Reading an interface one swap at a time: a minibinder against a cytidyltransferase-like domain

The target is a cytidyltransferase-like domain-containing protein from the Terrabacteria group, and the sequence used here may be one domain of it.

Target sequence: MHHEGDLSPLTDLLQGRARHILVSQDGRALADAAVTGGVLPGSFNPLHEGHRRLAEVAAELLQAPVTFELSVENVDKRALTEGEALRRAQQFWGWAPVALTRAPTFREKARLFPGCTFIVGYDTAVRIVAERYYASAADMQEALREIRDAGCRFLVAGRAHAGAFHTLADVPVPEEFRSLFQEVPPELFRLDISSTELRARQQSSAGAILERPRPGA

The binder is a 70-residue minibinder built from four helices.

Starting design: MDKKELRRLLQFFISNSDGGEDDFSDNMAEYLDEETFEEFAEFLKDDVGFSDEELDKIKEYYEEYLREKR

Every structure and every binding outcome below comes from a prediction model; nothing has been measured at the bench.

In the starting model, helix 1 does much of the touching. Its L10 and I14 sit against the target's Y133, and F12 rests on N74 and P104. The loop that follows brings D18 to the target's H51 and lets the backbone of G19 bond with D123 and T124. Helix 2 adds charge pairs, D26 with R199 and E30 with R88, and D33 just after it pairs with R78. Further along, V48 and F50 lie on R132 and Y133. Each round below changes the working design, meaning the best one so far. The contacts come first, so there is time to guess.

1. The first round makes three swaps at once, R7W/D26E/F50L. On helix 1, R7 hydrogen-bonds to the backbone of the target's R132 and Y134 and lies on Y134 and A135. D26 on helix 2 forms a salt bridge with R199, and F50, in the loop before helix 4, covers R132 and Y133. The triple variant is predicted to bind better than the start and becomes the working design. W7 now rests on Y133, Y134 and A135, E26 keeps the salt bridge, and L50 makes only slight contact. A broad aromatic ring probably suits this tyrosine-rich patch, but the three swaps arrive together, so none can claim the gain.

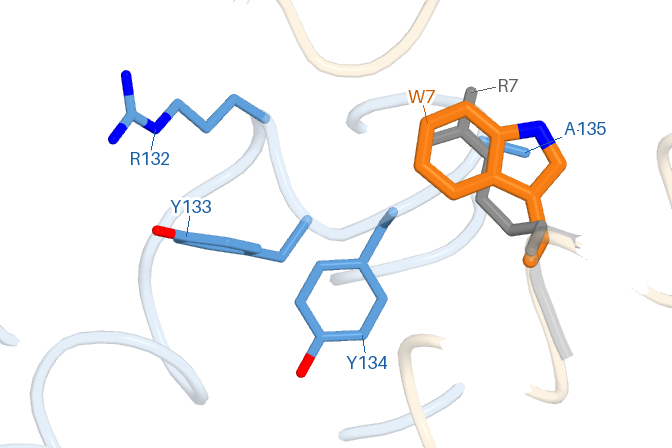
R7W, with the old side chain in gray, the new one in orange and the target's R132, Y133, Y134 and A135 in blue. In every panel, a dashed line is a polar contact in that particular model; only those that persist from model to model count as bonds in the text.

2. Next comes Y31A on helix 2. In the working design, Y31 hydrogen-bonds to the target's R88. The variant is predicted to bind far worse, and the working design stays. The model no longer settles on a placement it trusts, so there are no new contacts to read. Alanine has neither the ring nor the hydroxyl of tyrosine, which likely leaves a hole here.

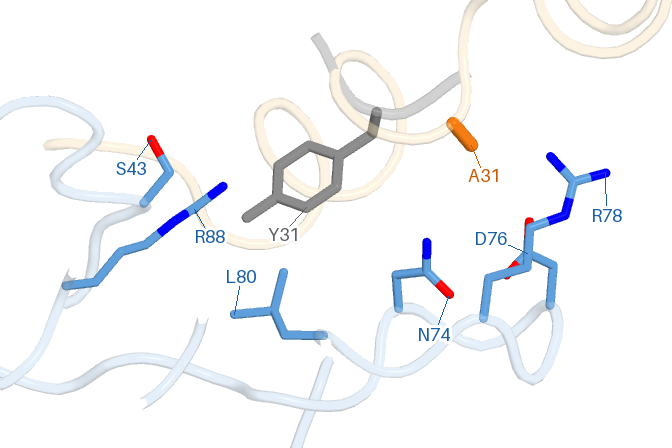
Y31A laid onto the earlier design's pose, near the target's S43, N74, D76, R78, L80 and R88.

3. D33K reverses a charge in the loop after helix 2, where D33 forms a salt bridge with the target's R78. In silico it underperforms the working design by a wide margin and is dropped. Again the model offers no reliable placement. Lysine and arginine are both positive, so repulsion probably replaces attraction.

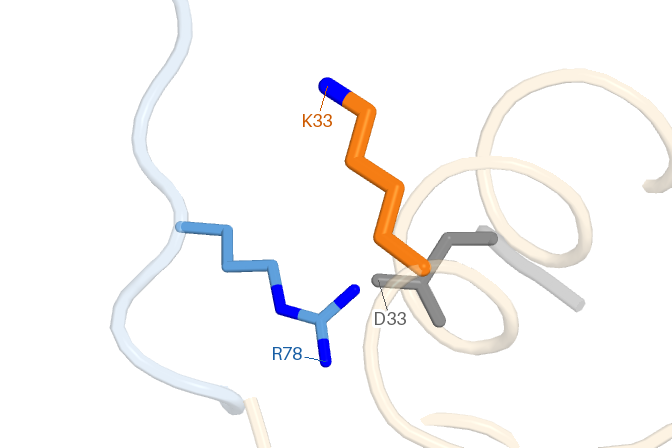
D33K laid onto the earlier design's pose, beside the target's R78.

4. E21R is another charge reversal, in the loop between helices 1 and 2. The backbone of E21 bonds with the target's D123, while its side chain lies on H161 and hydrogen-bonds to the backbone of A162. With arginine, binding is predicted to be far worse, and the working design is unchanged. No trustworthy pose emerges. The longer, positively charged side chain may not fit where glutamate did, though the contacts alone cannot settle it.

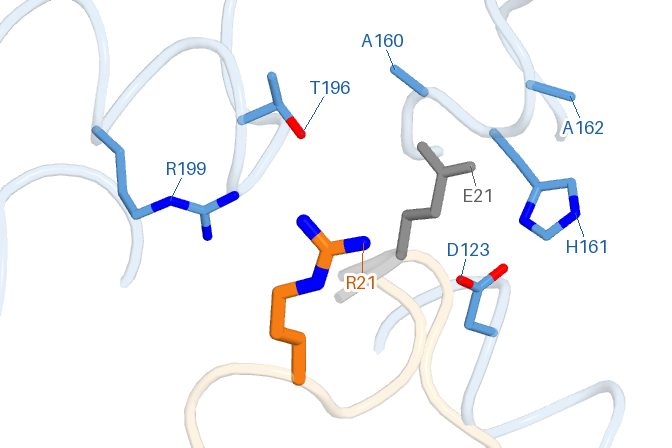
E21R laid onto the earlier design's pose, with the target's D123, A160, H161, A162, T196 and R199.

5. E5N tests the edge of the interface, near the start of helix 1, where E5 only grazes the target's V75. The variant is predicted to bind about as well as the working design, which is kept. N5 sits more closely on V75, L9 picks up N74, and Y31 picks up L80. These small additions do not register as a gain, perhaps because the position is peripheral.

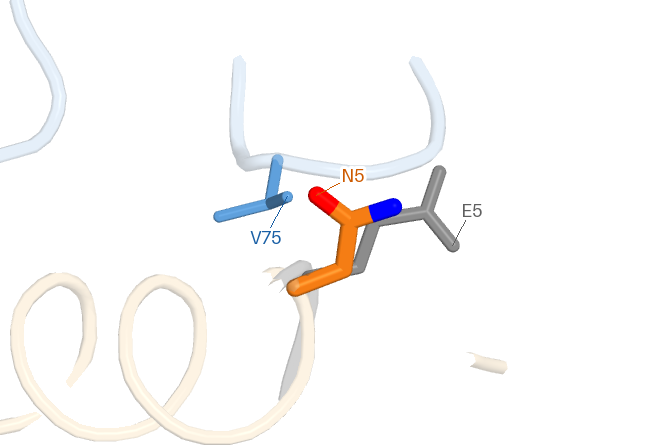
E5N beside the target's V75.

6. This round combines I14V/D18N/Y31H. I14, on helix 1, lies against the target's R127 and Y133. D18, in the following loop, contacts H51, forms a salt bridge with R159 and makes backbone bonds to G121 and R159. Y31 holds R88. The trio is predicted to bind far worse and is set aside, with no dependable pose. It trims a greasy side chain, removes a negative charge and replaces a tyrosine, and the round cannot say which change matters most.

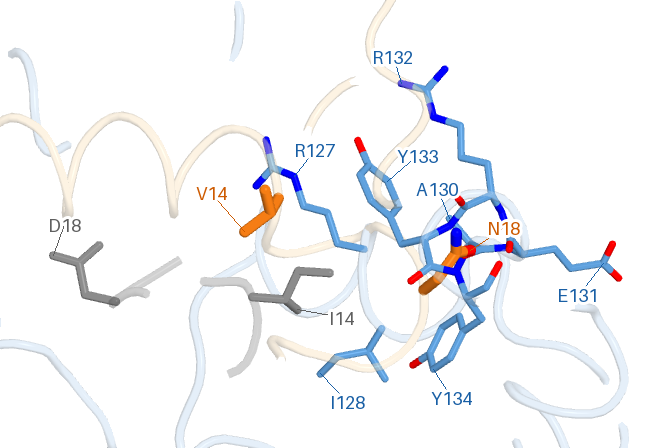
I14V and D18N laid onto the earlier design's pose, with the target's R127, I128, A130, E131, R132, Y133 and Y134.

7. F24I swaps one greasy residue for another on helix 2, where F24 covers the target's R127. The variant underperforms in silico, and the working design stands. I24 still touches R127, but the backbone bonds from G19 to D123 and T124 disappear, as does the one from D18 to R159. Isoleucine lacks the flat aromatic face of phenylalanine, which may make it a poorer partner for arginine.

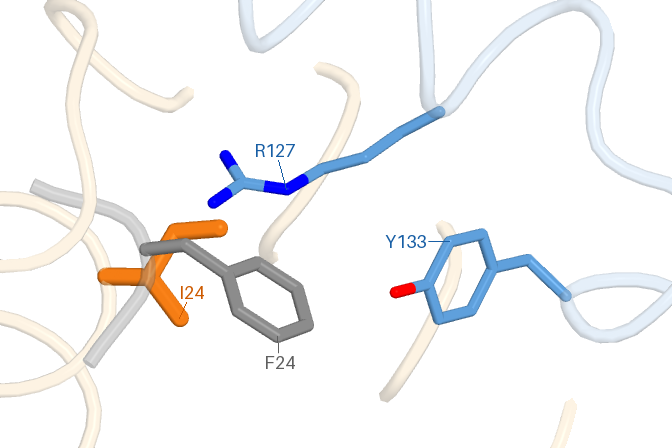
F24I with the target's R127 and Y133.

8. D23G changes a residue near the start of helix 2 that scarcely meets the target's S195. Little contact seems to be at stake, yet the variant is predicted to bind far worse and is not kept. The binder shifts in the model, and G23 finds no lasting contact. Bonds from G19 to D123, E21 to A162 and E30 to N45 are lost. Glycine is flexible and tends to weaken helices, so the damage may come through the binder's own shape.

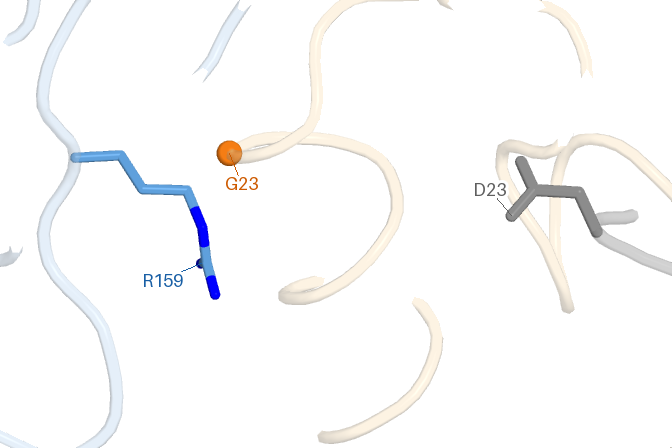
D23G, with the old binder laid onto the new pose, near the target's R159.

9. G19L puts a bulky side chain in the loop after helix 1. G19 has no side chain to offer, but its backbone bonds with the target's D123 and T124. Leucine is predicted to make binding far worse, so glycine remains. The model gives no firm placement. There is probably little room for the added bulk.

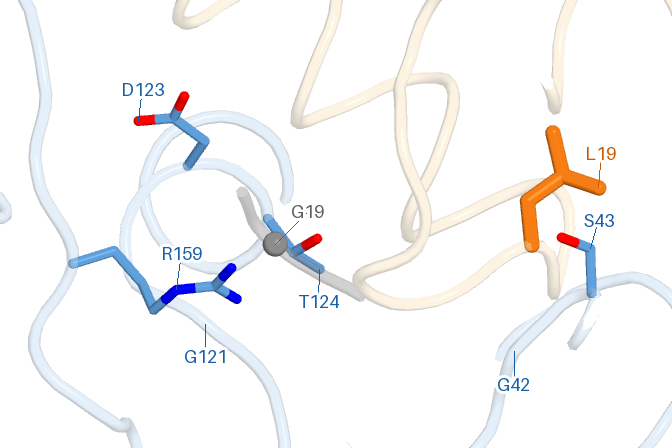
G19L laid onto the earlier design's pose, with the target's G42, S43, G121, D123, T124 and R159.

10. G19E visits the same glycine, with the same backbone bonds to D123 and T124, but brings a charged side chain. It too is predicted to bind worse, though the drop is smaller than with leucine, and the working design holds. E19 reaches H48, H51, S194 and the backbone of S195. In exchange, the glycine's backbone bonds go, along with D18's to R159 and E21's contacts with H161 and A162. New polar contacts apparently do not repay the cost of a side chain here.

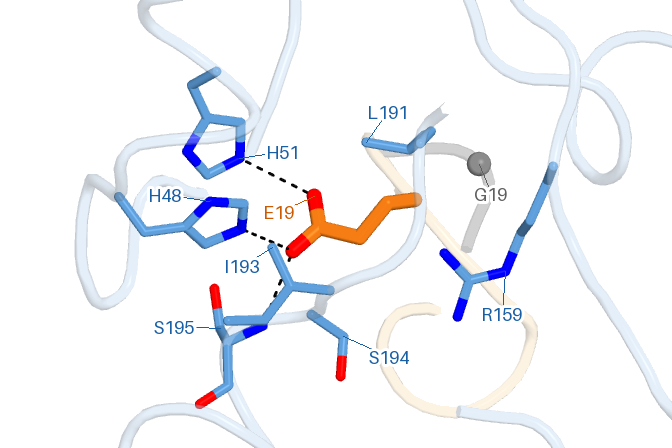
G19E with the target's H48, H51, R159, L191, I193, S194 and S195.

11. V48Y enlarges a small greasy residue on helix 3 that nestles against the target's R132 and Y133. The result is predicted to be far worse binding, and V48 stays. No confident arrangement is left to examine. Tyrosine is much larger than valine, so crowding is the likeliest cause.

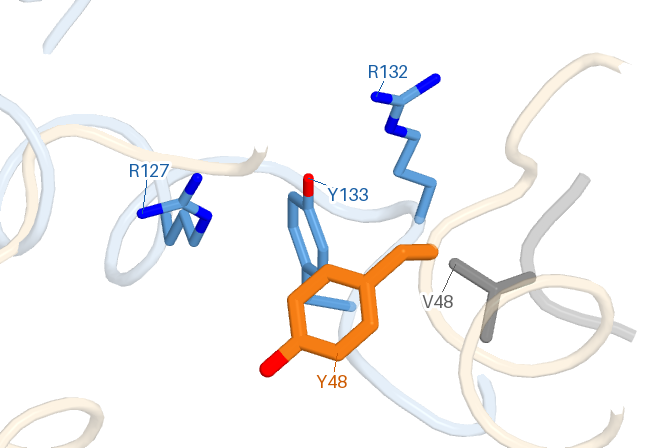
V48Y laid onto the earlier design's pose, with the target's R127, R132 and Y133.

12. N16L/F24D/V48D alters three contact points together. The side chain of N16, on helix 1, hydrogen-bonds to K109 and to the backbone of P104. F24 covers R127, and V48 lies on R132 and Y133. The combination falls far behind the working design in silico and is discarded, again without a believable pose. It exchanges a polar residue for a greasy one and two greasy residues for charged ones, a poor match to those contacts, but the blame cannot be divided.

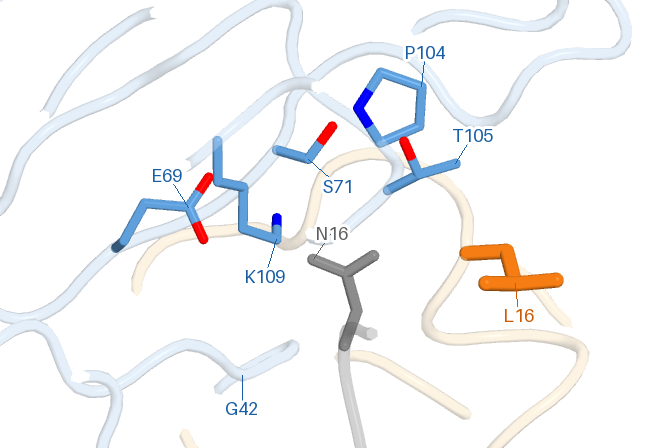
N16L laid onto the earlier design's pose, with the target's G42, E69, S71, P104, T105 and K109.

13. Q11H replaces a helix 1 residue that lies on the target's T105 and Y134 and hydrogen-bonds to the backbone of Y133. The variant is predicted to bind worse, so glutamine is retained. Oddly, H11 makes those same contacts. The losses are elsewhere, in G19's bonds to D123 and T124 and E21's contact with H161, and the contacts do not explain how the swap causes them.

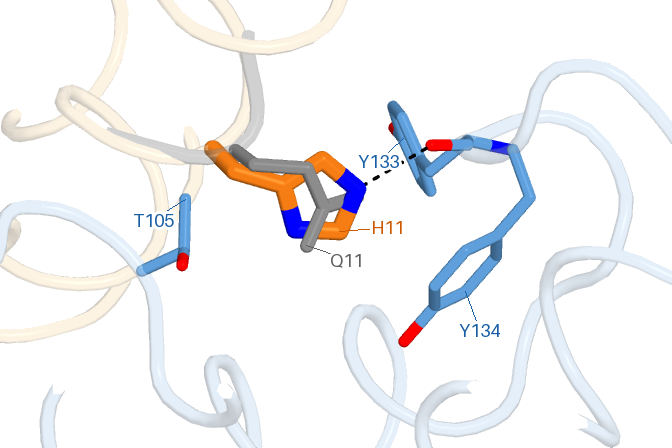
Q11H with the target's T105, Y133 and Y134.

14. F12V shrinks a helix 1 side chain that fills the space beside the target's N74 and P104. Predicted binding becomes far worse, and the working design is untouched. The model cannot place the variant with confidence. Valine is smaller and has no ring, so it probably leaves part of this surface uncovered.

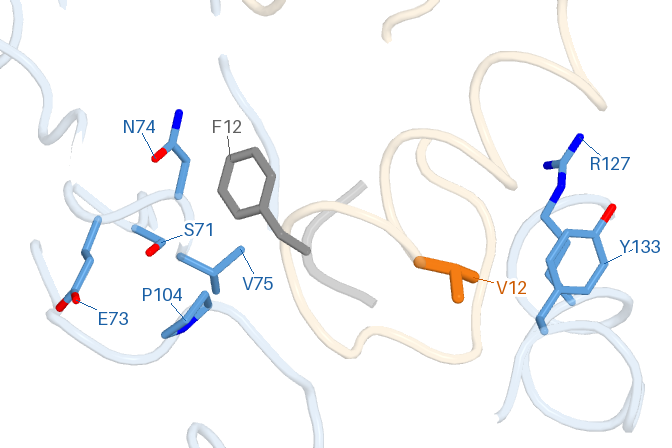
F12V laid onto the earlier design's pose, with the target's S71, E73, N74, V75, P104, R127 and Y133.

15. D23E returns to the residue that hardly touches S195, this time keeping its negative charge and adding length. The outcome is a predicted tie, and the working design is kept. E23 hydrogen-bonds to S43, while neighboring D22 gains contact with S195 and bonds to the backbone of S195 and T196. Unlike glycine, glutamate is comfortable in a helix, which may be why the pose survives.

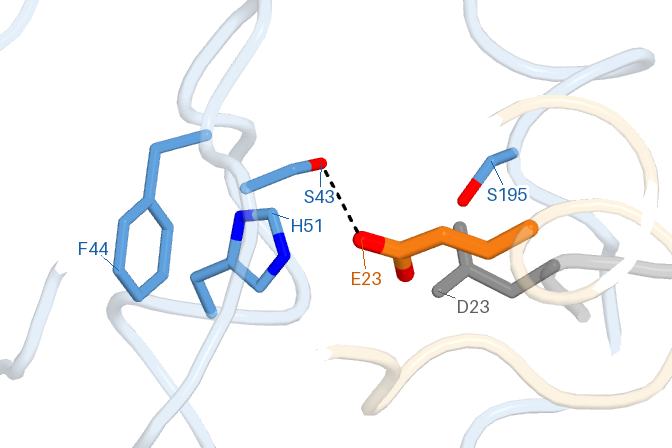
D23E with the target's S43, F44, H51 and S195.

16. R8Y trades charge for an aromatic ring on helix 1. R8 lies on the target's V75 and P104 and forms a salt bridge with E108. The tyrosine variant outperforms the working design in silico and replaces it. Y8 covers V75, P104, T105 and E108, and exchanges the salt bridge for a hydrogen bond to E108. D22 gains the same contacts seen with D23E, while D18 loses its backbone bond to R159. The wider contact of the ring, with one polar link kept, is the likely benefit.

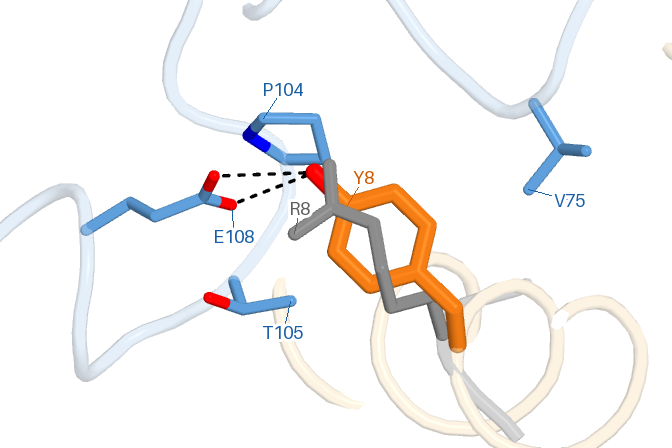
R8Y with the target's V75, P104, T105 and E108.

17. Y65F removes a single hydroxyl from helix 4. Y65 hydrogen-bonds to the target's N45, both side chain and backbone, and rests on R199. The variant is predicted to bind far worse, so the tyrosine stays, and no reliable pose is found. Phenylalanine keeps the ring but cannot make those hydrogen bonds, which suggests that the hydroxyl matters.

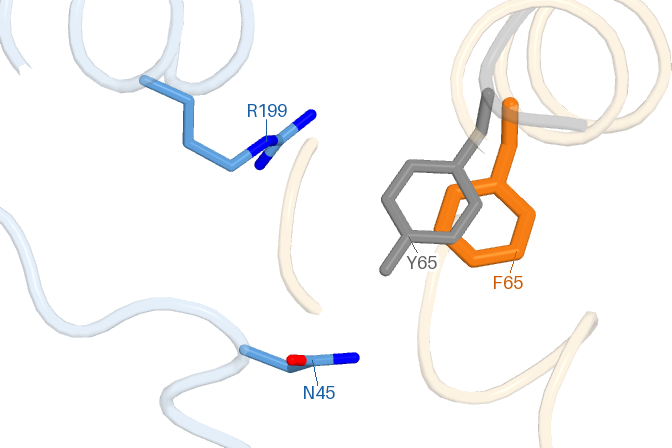
Y65F laid onto the earlier design's pose, with the target's N45 and R199.

18. L50Q makes a greasy loop residue polar. In the working design, L50 lies on the target's R132 and Y133. Glutamine is predicted to bind worse, and leucine is kept. Q50 gains a hydrogen bond to Y133 but no longer covers the pair. Greasy contact seems to be worth more here than one polar bond.

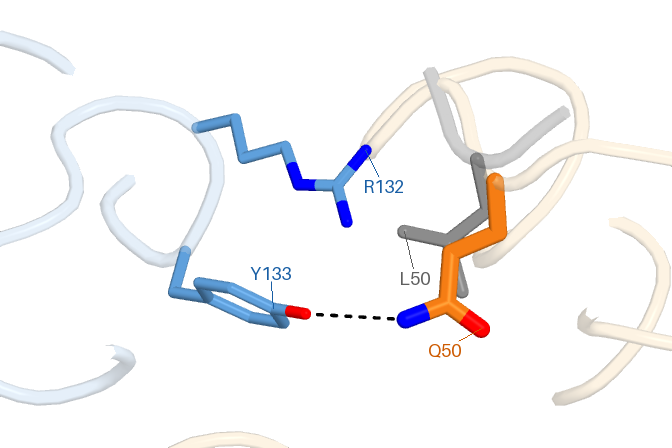
L50Q with the target's R132 and Y133.

The best design is therefore the one from round 16, carrying R7W, R8Y, D26E and F50L. It is predicted to bind far better than the start, with a confidently modelled interface.

Final design: MDKKELWYLLQFFISNSDGGEDDFSENMAEYLDEETFEEFAEFLKDDVGLSDEELDKIKEYYEEYLREKR

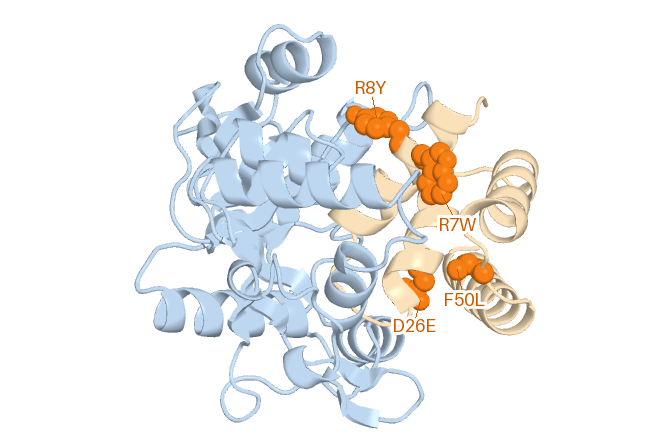
The whole final complex, with the target in pale blue, the binder in pale orange and the side chains that differ from the start as orange spheres.

What does this target want from a binder? The predictions favor a helix 1 that presents broad, mostly greasy or aromatic side chains. F12 should stay large beside N74 and P104. Tyrosine at 8 suits the strip from V75 to E108, and tryptophan at 7 fits the Y133–Y134 patch, though its share of the first gain is unproven. Q11 is better left alone.

Around R127, R132 and Y133, the predictions favor phenylalanine at 24, a small greasy residue at 48 and a greasy one at 50. Whether leucine beats phenylalanine at 50 was never tested separately.

Polar positions need precision. Y31 should keep its ring and hydroxyl near R88, and Y65 its hydroxyl near N45. Negative charge suits position 33 beside R78 and position 21 near A162. E26 keeps a salt bridge with R199, but its own effect is unknown, as are those of I14, D18 and N16, which changed only in combinations.

Finally, G19 should remain glycine, since both side chains tried there hurt predicted binding. Position 23 tolerates aspartate or glutamate but not glycine, a reminder that a residue with little contact can still matter. The things to avoid are positive charge facing R78, extra bulk at 19 or 48, and trading greasy cover for a lone hydrogen bond at 50.